The binder covers a mostly helical surface on a DeoR-family transcriptional regulator from Lactobacillales, where polar and charged side chains mingle with hydrophobic ones. The starting design, a 92-residue minibinder, meets this surface mainly through its first and fourth helices.

Target sequence: MLKSERKQVILEELKQHKIVSLEKLVGLLDTSESTVRRDLDELESENKLRRVHGGAELPHSLQEEETIQEKSVKNLQEKKLIAQRASSLIKEKDVIFVDAGSTTAFLIKELERKDITVVTNSIHHAVQLVDKQIPTVIIGGGVKMTTDASIGGVALNQINQLHFDRAFIGMNGVDEGYFTTPDMEEGAVKRAILENAKQTYVLADSSKLGQSCFAKVAPIKRAIVITSKDHELLSAIKEKTEVIEV

Starting binder: SDNLTPAEAYIKWMKLLAELVELGKGISDPENKAKFDEKLAELFALIEKNFPDYAKEARSIQAKMKKAKSGNPLYEVILLELVELAEKVKAQ

All structures are computed, and each outcome comes from comparing predicted interfaces rather than from measurement. Every trial makes swaps in the template, the best binder so far.

## Trial 1

Leu74Lys and Glu81Lys alter helix 4, where Leu74 touches target Gln128 and Glu81 forms a salt bridge with target Lys109. The modelled interface deteriorates, and the starting design remains the template. Lys74 still reaches Gln128, but Lys81 brings a positive charge close to Lys109 and the binder shifts. Replacing attraction with repulsion probably contributes.

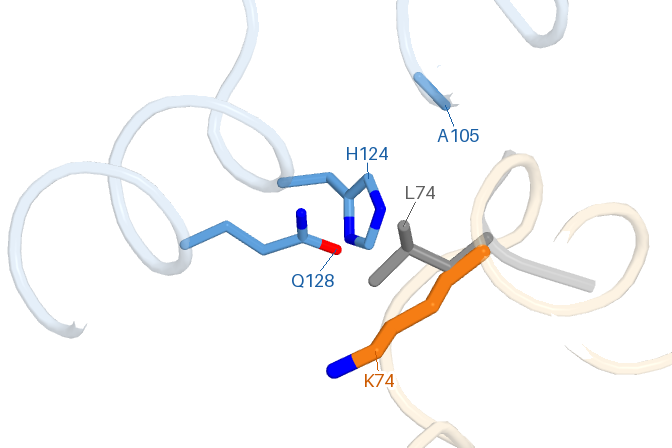
Leu74Lys beside target Ala105, His124 and Gln128, with the old side chain gray, the new one orange and target residues blue. Each close-up shows one of several predicted models, with close polar atoms joined by dashes; a bond that most other predictions lack is treated as absent in the text.

## Trial 2

Ile11Asp changes a helix 1 residue with no steady target contact, while Leu74Phe replaces the leucine against target Gln128. The pair is predicted to boost binding and enters the template. Asp11 makes no steady contact either, whereas Phe74 lies against target Ala105, Ile108, His124, His125 and Gln128. Its broad ring likely fills a pocket that leucine only grazed.

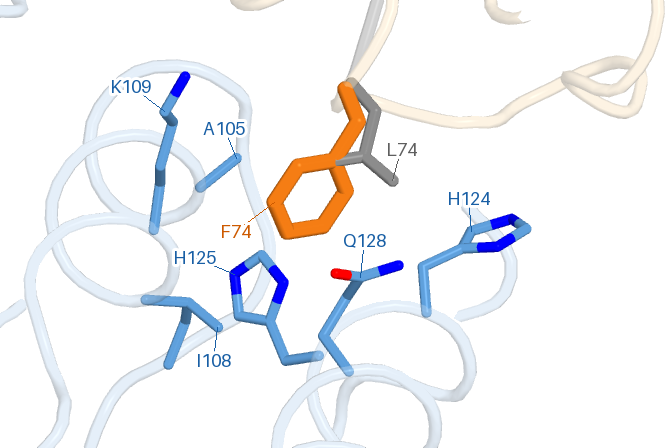
Leu74Phe among target Ala105, Ile108, Lys109, His124, His125 and Gln128.

## Trial 3

Ala18Leu enlarges a helix 1 residue resting on target Gln69, and Asn72Lys changes a loop residue against target His124. The modelled interface deteriorates sharply, so both are dropped. Leu18 still meets Gln69, while Lys72 leaves His124 for a salt bridge with target Asp148. Binder Glu22 loses its hydrogen bond to target Ser72, and binder Pro73 loses some packing, suggesting that the longer side chains unseat their neighbours.

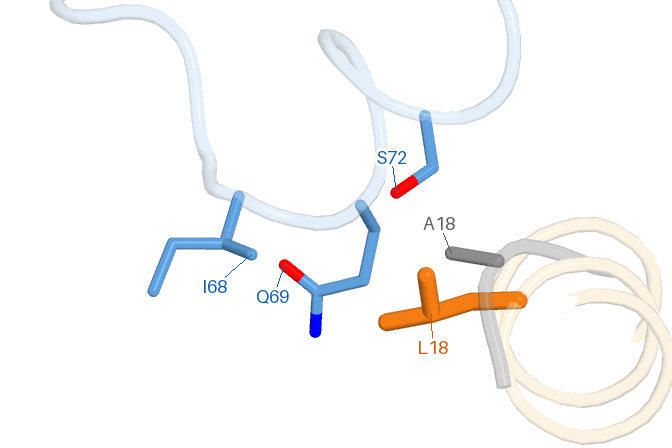
Ala18Leu near target Ile68, Gln69 and Ser72.

## Trial 4

Ala18Gly and Asn72Asp revisit the residues touching target Gln69 and His124, joined by Asp53Gly in helix 3, which has no steady target contact. The modelled interface improves, and all three join the template. Gly18 only brushes the target, Asp72 stays against His124, and binder Glu22 settles onto target Ile68 and Ser72. Less bulk may let helix 1 sit better, though no swap is isolated.

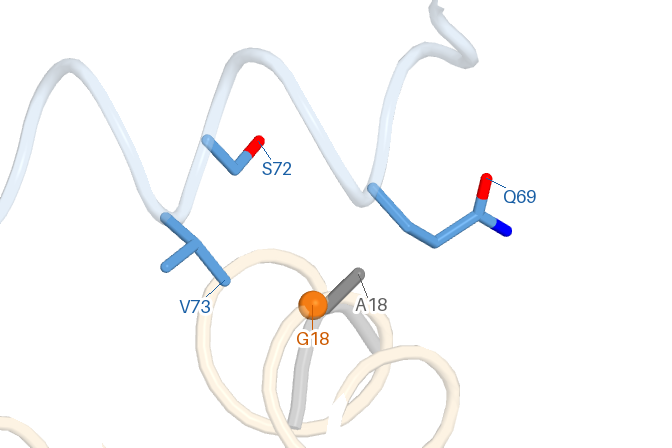
Ala18Gly near target Gln69, Ser72 and Val73.

## Trial 5

Leu17Gln and Leu79Ile change residues that graze target Val73 and Leu76, respectively. Glu76Lys reverses a helix 4 charge that touches target Leu76 and Phe106, pairs with Lys79 and hydrogen-bonds to Ser102. The set is predicted to diminish binding greatly and is discarded. Ile79 gains contact with Leu76, but Gln17 makes none, and Lys76 loses both polar links, the likeliest cost.

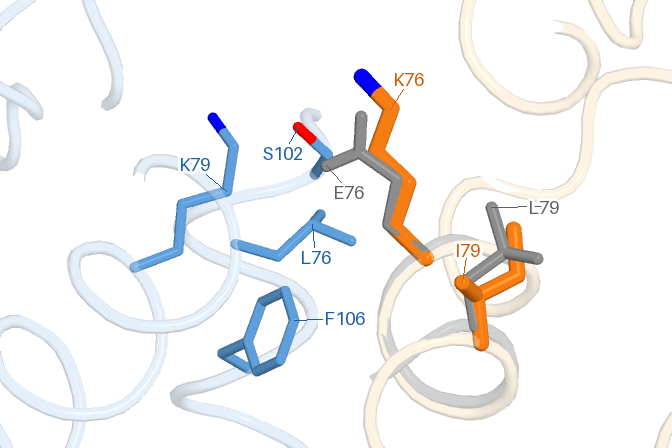
Glu76Lys and Leu79Ile with target Leu76, Lys79, Ser102 and Phe106.

## Trial 6

Phe74His changes the pocket ring, Gly71Ala a loop residue skimming target His124 and Thr146, and Glu81Tyr a residue now only faintly touching target Lys109. The modelled interface deteriorates, leaving the template unchanged. His74 keeps the pocket contacts and hydrogen-bonds to target His125, Tyr81 leans on Lys109, and Ala71 makes only glancing contacts. However, binder Glu76 loses its hydrogen bond to target Ser102. That loss, or burial of a more polar ring, may outweigh the gains.

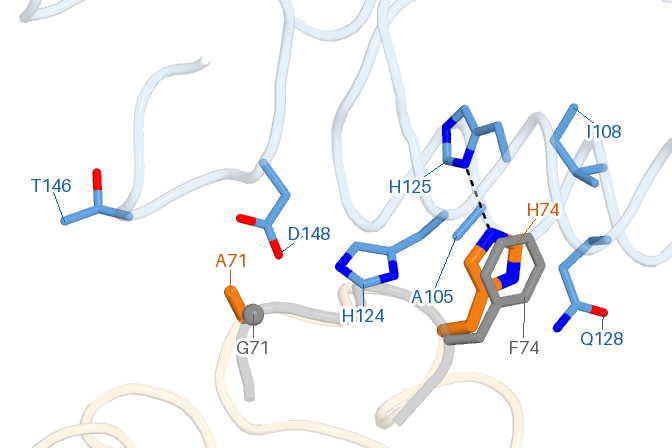
Phe74His and Gly71Ala with target Ala105, Ile108, His124, His125, Gln128, Thr146 and Asp148.

## Trial 7

Lys25Phe replaces a helix 1 residue grazing target Ser72, and Glu76Ala shortens the partner of target Lys79 and Ser102. These swaps are predicted to diminish binding and are not kept. Phe25 finds no steady contact, and Ala76 retains only target Phe106. No charge is reversed here, so losing the glutamate's interactions may itself be costly.

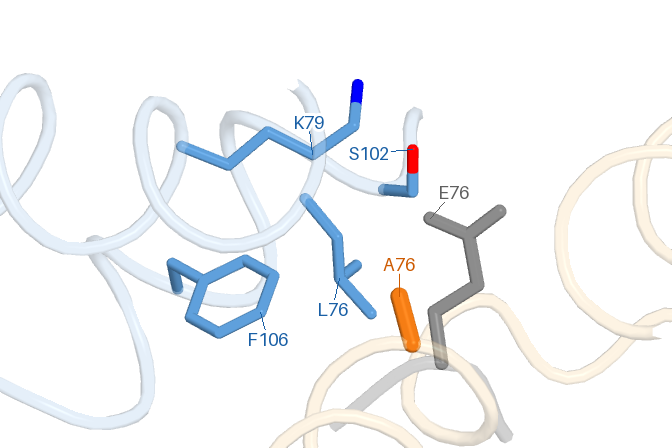
Glu76Ala with target Leu76, Lys79, Ser102 and Phe106.

## Trial 8

Pro73Leu changes the start of helix 4, which sits against target Ser102, Ala105 and His124, while Glu76Gln neutralizes the partner of target Lys79. The modelled interface deteriorates severely, and the template stands. Leu73 touches target Gly101 and Ser102 but leaves Ala105 and His124, and binder Phe74 loses target His125. Gln76 hydrogen-bonds to Lys79 but no longer to Ser102. Both the charge and proline's compact, rigid ring may matter.

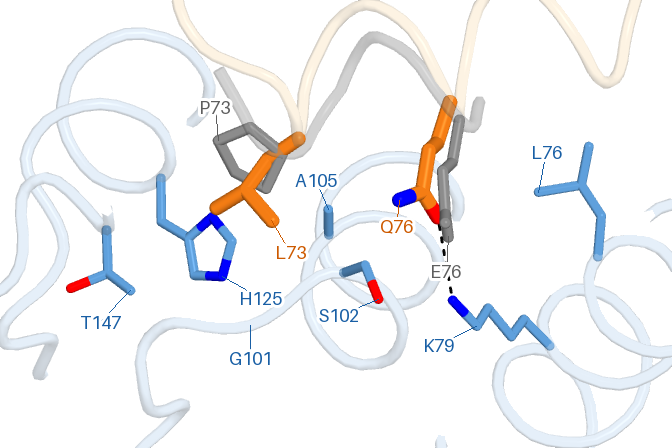
Glu76Gln and Pro73Leu with target Leu76, Lys79, Gly101, Ser102, Ala105, His125 and Thr147.

## Trial 9

Ser70Asn and Glu81Lys alter residues in light contact with target Asp148 and Lys109, respectively. Val83Met lengthens a helix 4 residue resting on target Val73 and Gln77. Together they are predicted to diminish binding markedly and are set aside. Asn70 and Lys81 have no steady partners, while Met83 moves onto target Leu76, Gln77 and Lys80. Binder Leu80 and Glu87 both lose Gln77, possibly crowded out by the methionine.

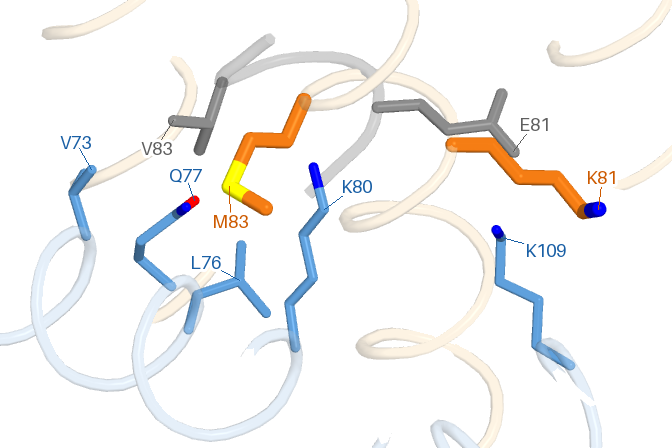
Val83Met and Glu81Lys with target Val73, Leu76, Gln77, Lys80 and Lys109.

## Trial 10

Glu76Leu makes the partner of target Lys79 and Ser102 hydrophobic, and Leu80Val shortens a helix 4 residue lying across target Leu76, Gln77, Lys80 and Phe106. The modelled interface deteriorates, and neither is retained. The new leucine touches only target Leu76, while Val80 no longer reaches Gln77 or Lys80. Hydrophobic contact apparently cannot make up for the lost polar links and shorter reach.

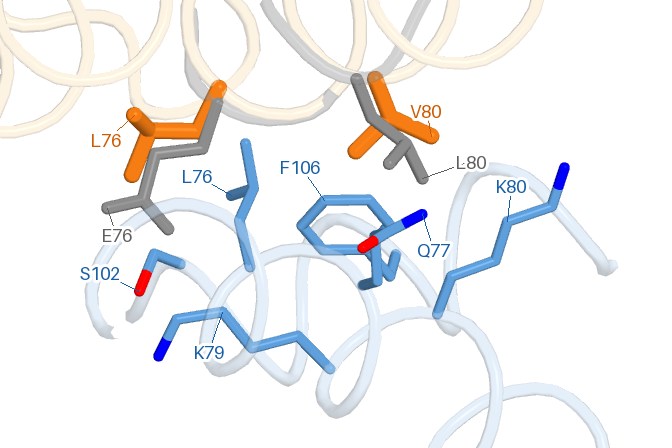
Glu76Leu and Leu80Val with target Leu76, Gln77, Lys79, Lys80, Ser102 and Phe106.

## Trial 11

Leu17Phe and Glu19Tyr place rings in helix 1, at residues grazing target Val73 and touching target Gln69, respectively. Phe74Tyr adds a hydroxyl to the pocket ring. The modelled interface is essentially unchanged, so the template stays. Tyr74 keeps the pocket contacts and hydrogen-bonds to target His125, and Phe17 rests on Val73. Tyr19 has no steady contact, however, and binder Glu22 lets go of target Ser72. Gains and losses may cancel.

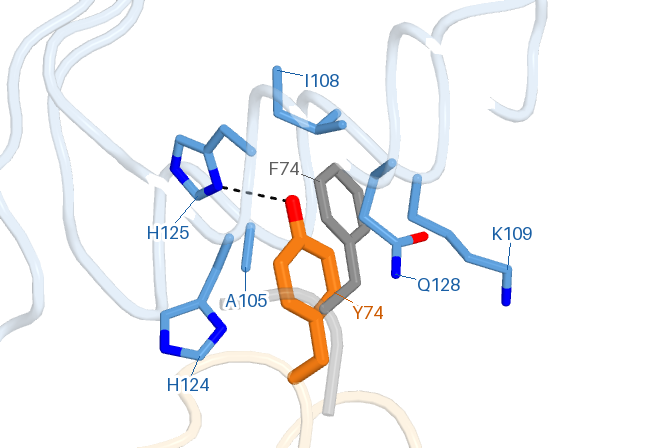
Phe74Tyr among target Ala105, Ile108, Lys109, His124, His125 and Gln128.

## Trial 12

Asp72Val replaces the loop residue against target His124, and Leu79Ile again changes the residue skimming target Leu76. A large deterioration of the modelled interface follows, and both are rejected. Ile79 gains contact with Leu76, but Val72 scarcely reaches His124, while binder Pro73 and Phe74 lose target Ala105 and Ile108, respectively. A short polar residue at 72 may help position the start of helix 4, although Ile79 appears in both this decline and that of trial 5.

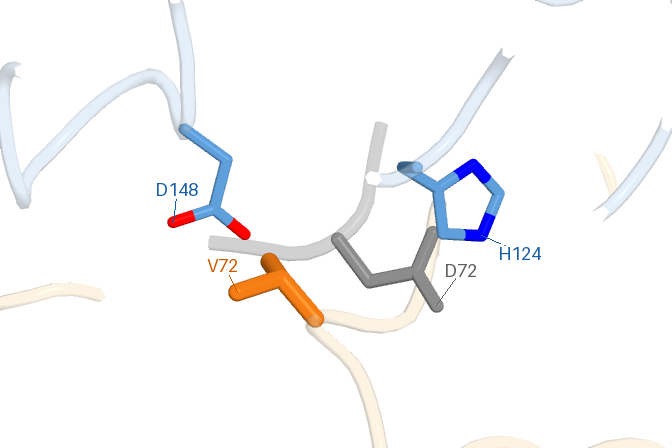
Asp72Val near target His124 and Asp148.

## Trial 13

Pro73Ala and Phe74Val shrink the residues in and beside the pocket around target Ala105 and His124, while Leu17Arg changes the residue grazing target Val73. The combination is predicted to diminish binding and is not adopted. Arg17 still only grazes Val73, Ala73 keeps just target Ser102, and Val74 just His124. The smaller side chains probably leave the pocket underfilled.

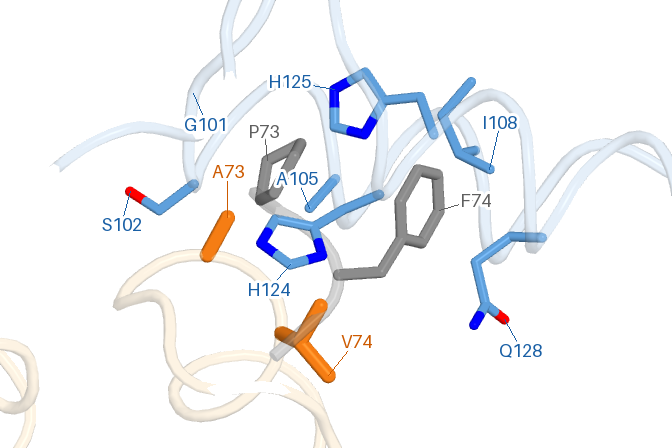
Phe74Val and Pro73Ala with target Gly101, Ser102, Ala105, Ile108, His124, His125 and Gln128.

## Trial 14

Glu8Gln, Leu40Phe and Tyr75Met fall in helices 1, 2 and 4, at residues without steady target contacts. The modelled interface improves, and this variant becomes the template. Gln8 hydrogen-bonds to target Glu12, and binder Glu84 gains packing against target Lys80, while Phe40 and Met75 still have no steady partner. Removing a negative charge near Glu12 could help, as could changes within the binder's fold.

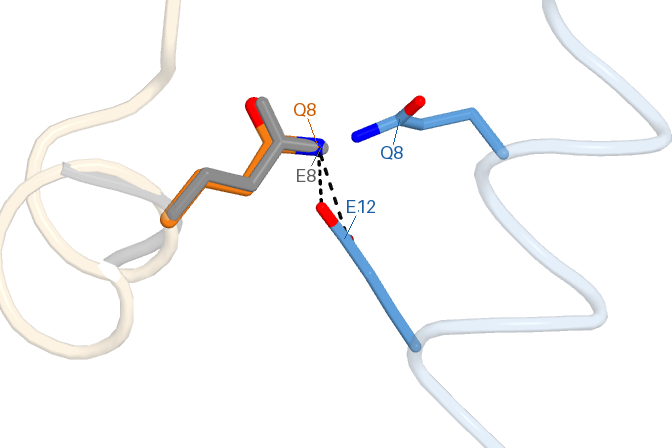
Glu8Gln near target Gln8 and Glu12, with the old binder laid onto the new pose.

## Trial 15

Leu46Ile changes a helix 2 residue with no steady target contact, and Phe74Asp replaces the ring nestled between target Ala105, Ile108, His124, His125 and Gln128. The pair is predicted to diminish binding, so the template holds. Ile46 makes no steady contact, Asp74 only brushes Ala105 and Gln128, and binder Asp72 and Pro73 lose packing too. A short, charged side chain seems ill suited to this partly hydrophobic pocket.

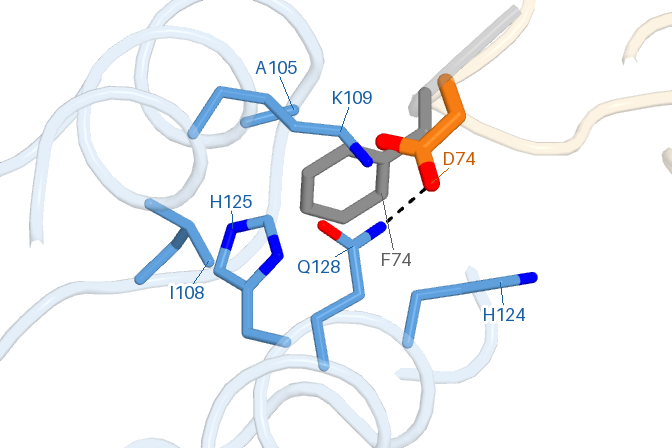
Phe74Asp among target Ala105, Ile108, Lys109, His124, His125 and Gln128.

## Trial 16

Leu17Val trims the residue grazing target Val73, and Ala68Leu enlarges a loop residue with no steady target contact. The modelled interface improves, and both are carried forward. Neither gains a contact itself, but binder Lys69 now forms a salt bridge with target Asp148, and binder Asp72 hydrogen-bonds to target His124. The benefit may be indirect, through a repositioned loop.

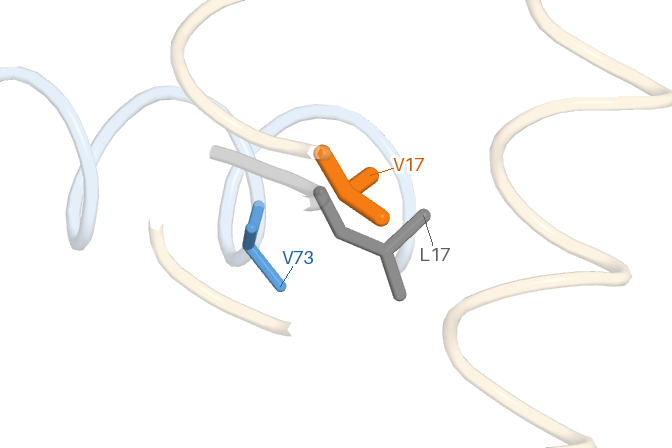
Leu17Val beside target Val73.

## What the target favors

The design from trial 16 is the best overall, combining the swaps of trials 2, 4, 14 and 16. Its modelled interface is much improved over the start and is predicted with confidence.

Final binder: SDNLTPAQAYDKWMKLVGELVELGKGISDPENKAKFDEKFAELFALIEKNFPGYAKEARSIQAKMKKLKSGDPFMEVILLELVELAEKVKAQ

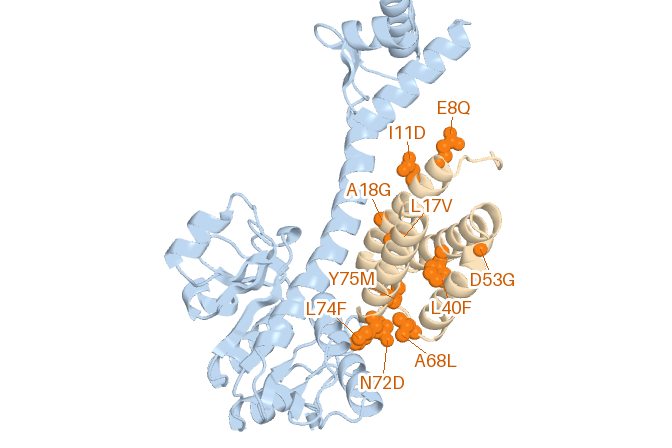
The final complex, with the target pale blue, the binder pale orange and side chains that differ from the start as orange spheres.

Because swaps were always combined, preferences at single positions are inferences. The predictions favor an interface carried by helix 4. Position 74 suits a large aromatic ring in the pocket by target Ile108 and His125, with phenylalanine preferred and tyrosine apparently tolerated. Position 76 suits glutamate, which engages both target Lys79 and Ser102. Binder Pro73, Val77, Leu80 and Val83 supply hydrophobic packing, while Glu84 and Glu87 meet target Lys80 and Gln77.

In the preceding loop, the models favor a short polar residue at 72 beside target His124, with binder Lys69 reaching target Asp148. On helix 1, they favor little bulk at 18, with binder Val21 and Glu22 against target Ser72.

The predictions argue against small or charged residues at 74, replacing Pro73 or Glu76, lysine or valine at 72, and a positive charge at 81 near target Lys109. New contacts also offer little predicted benefit when they displace those of neighbouring residues.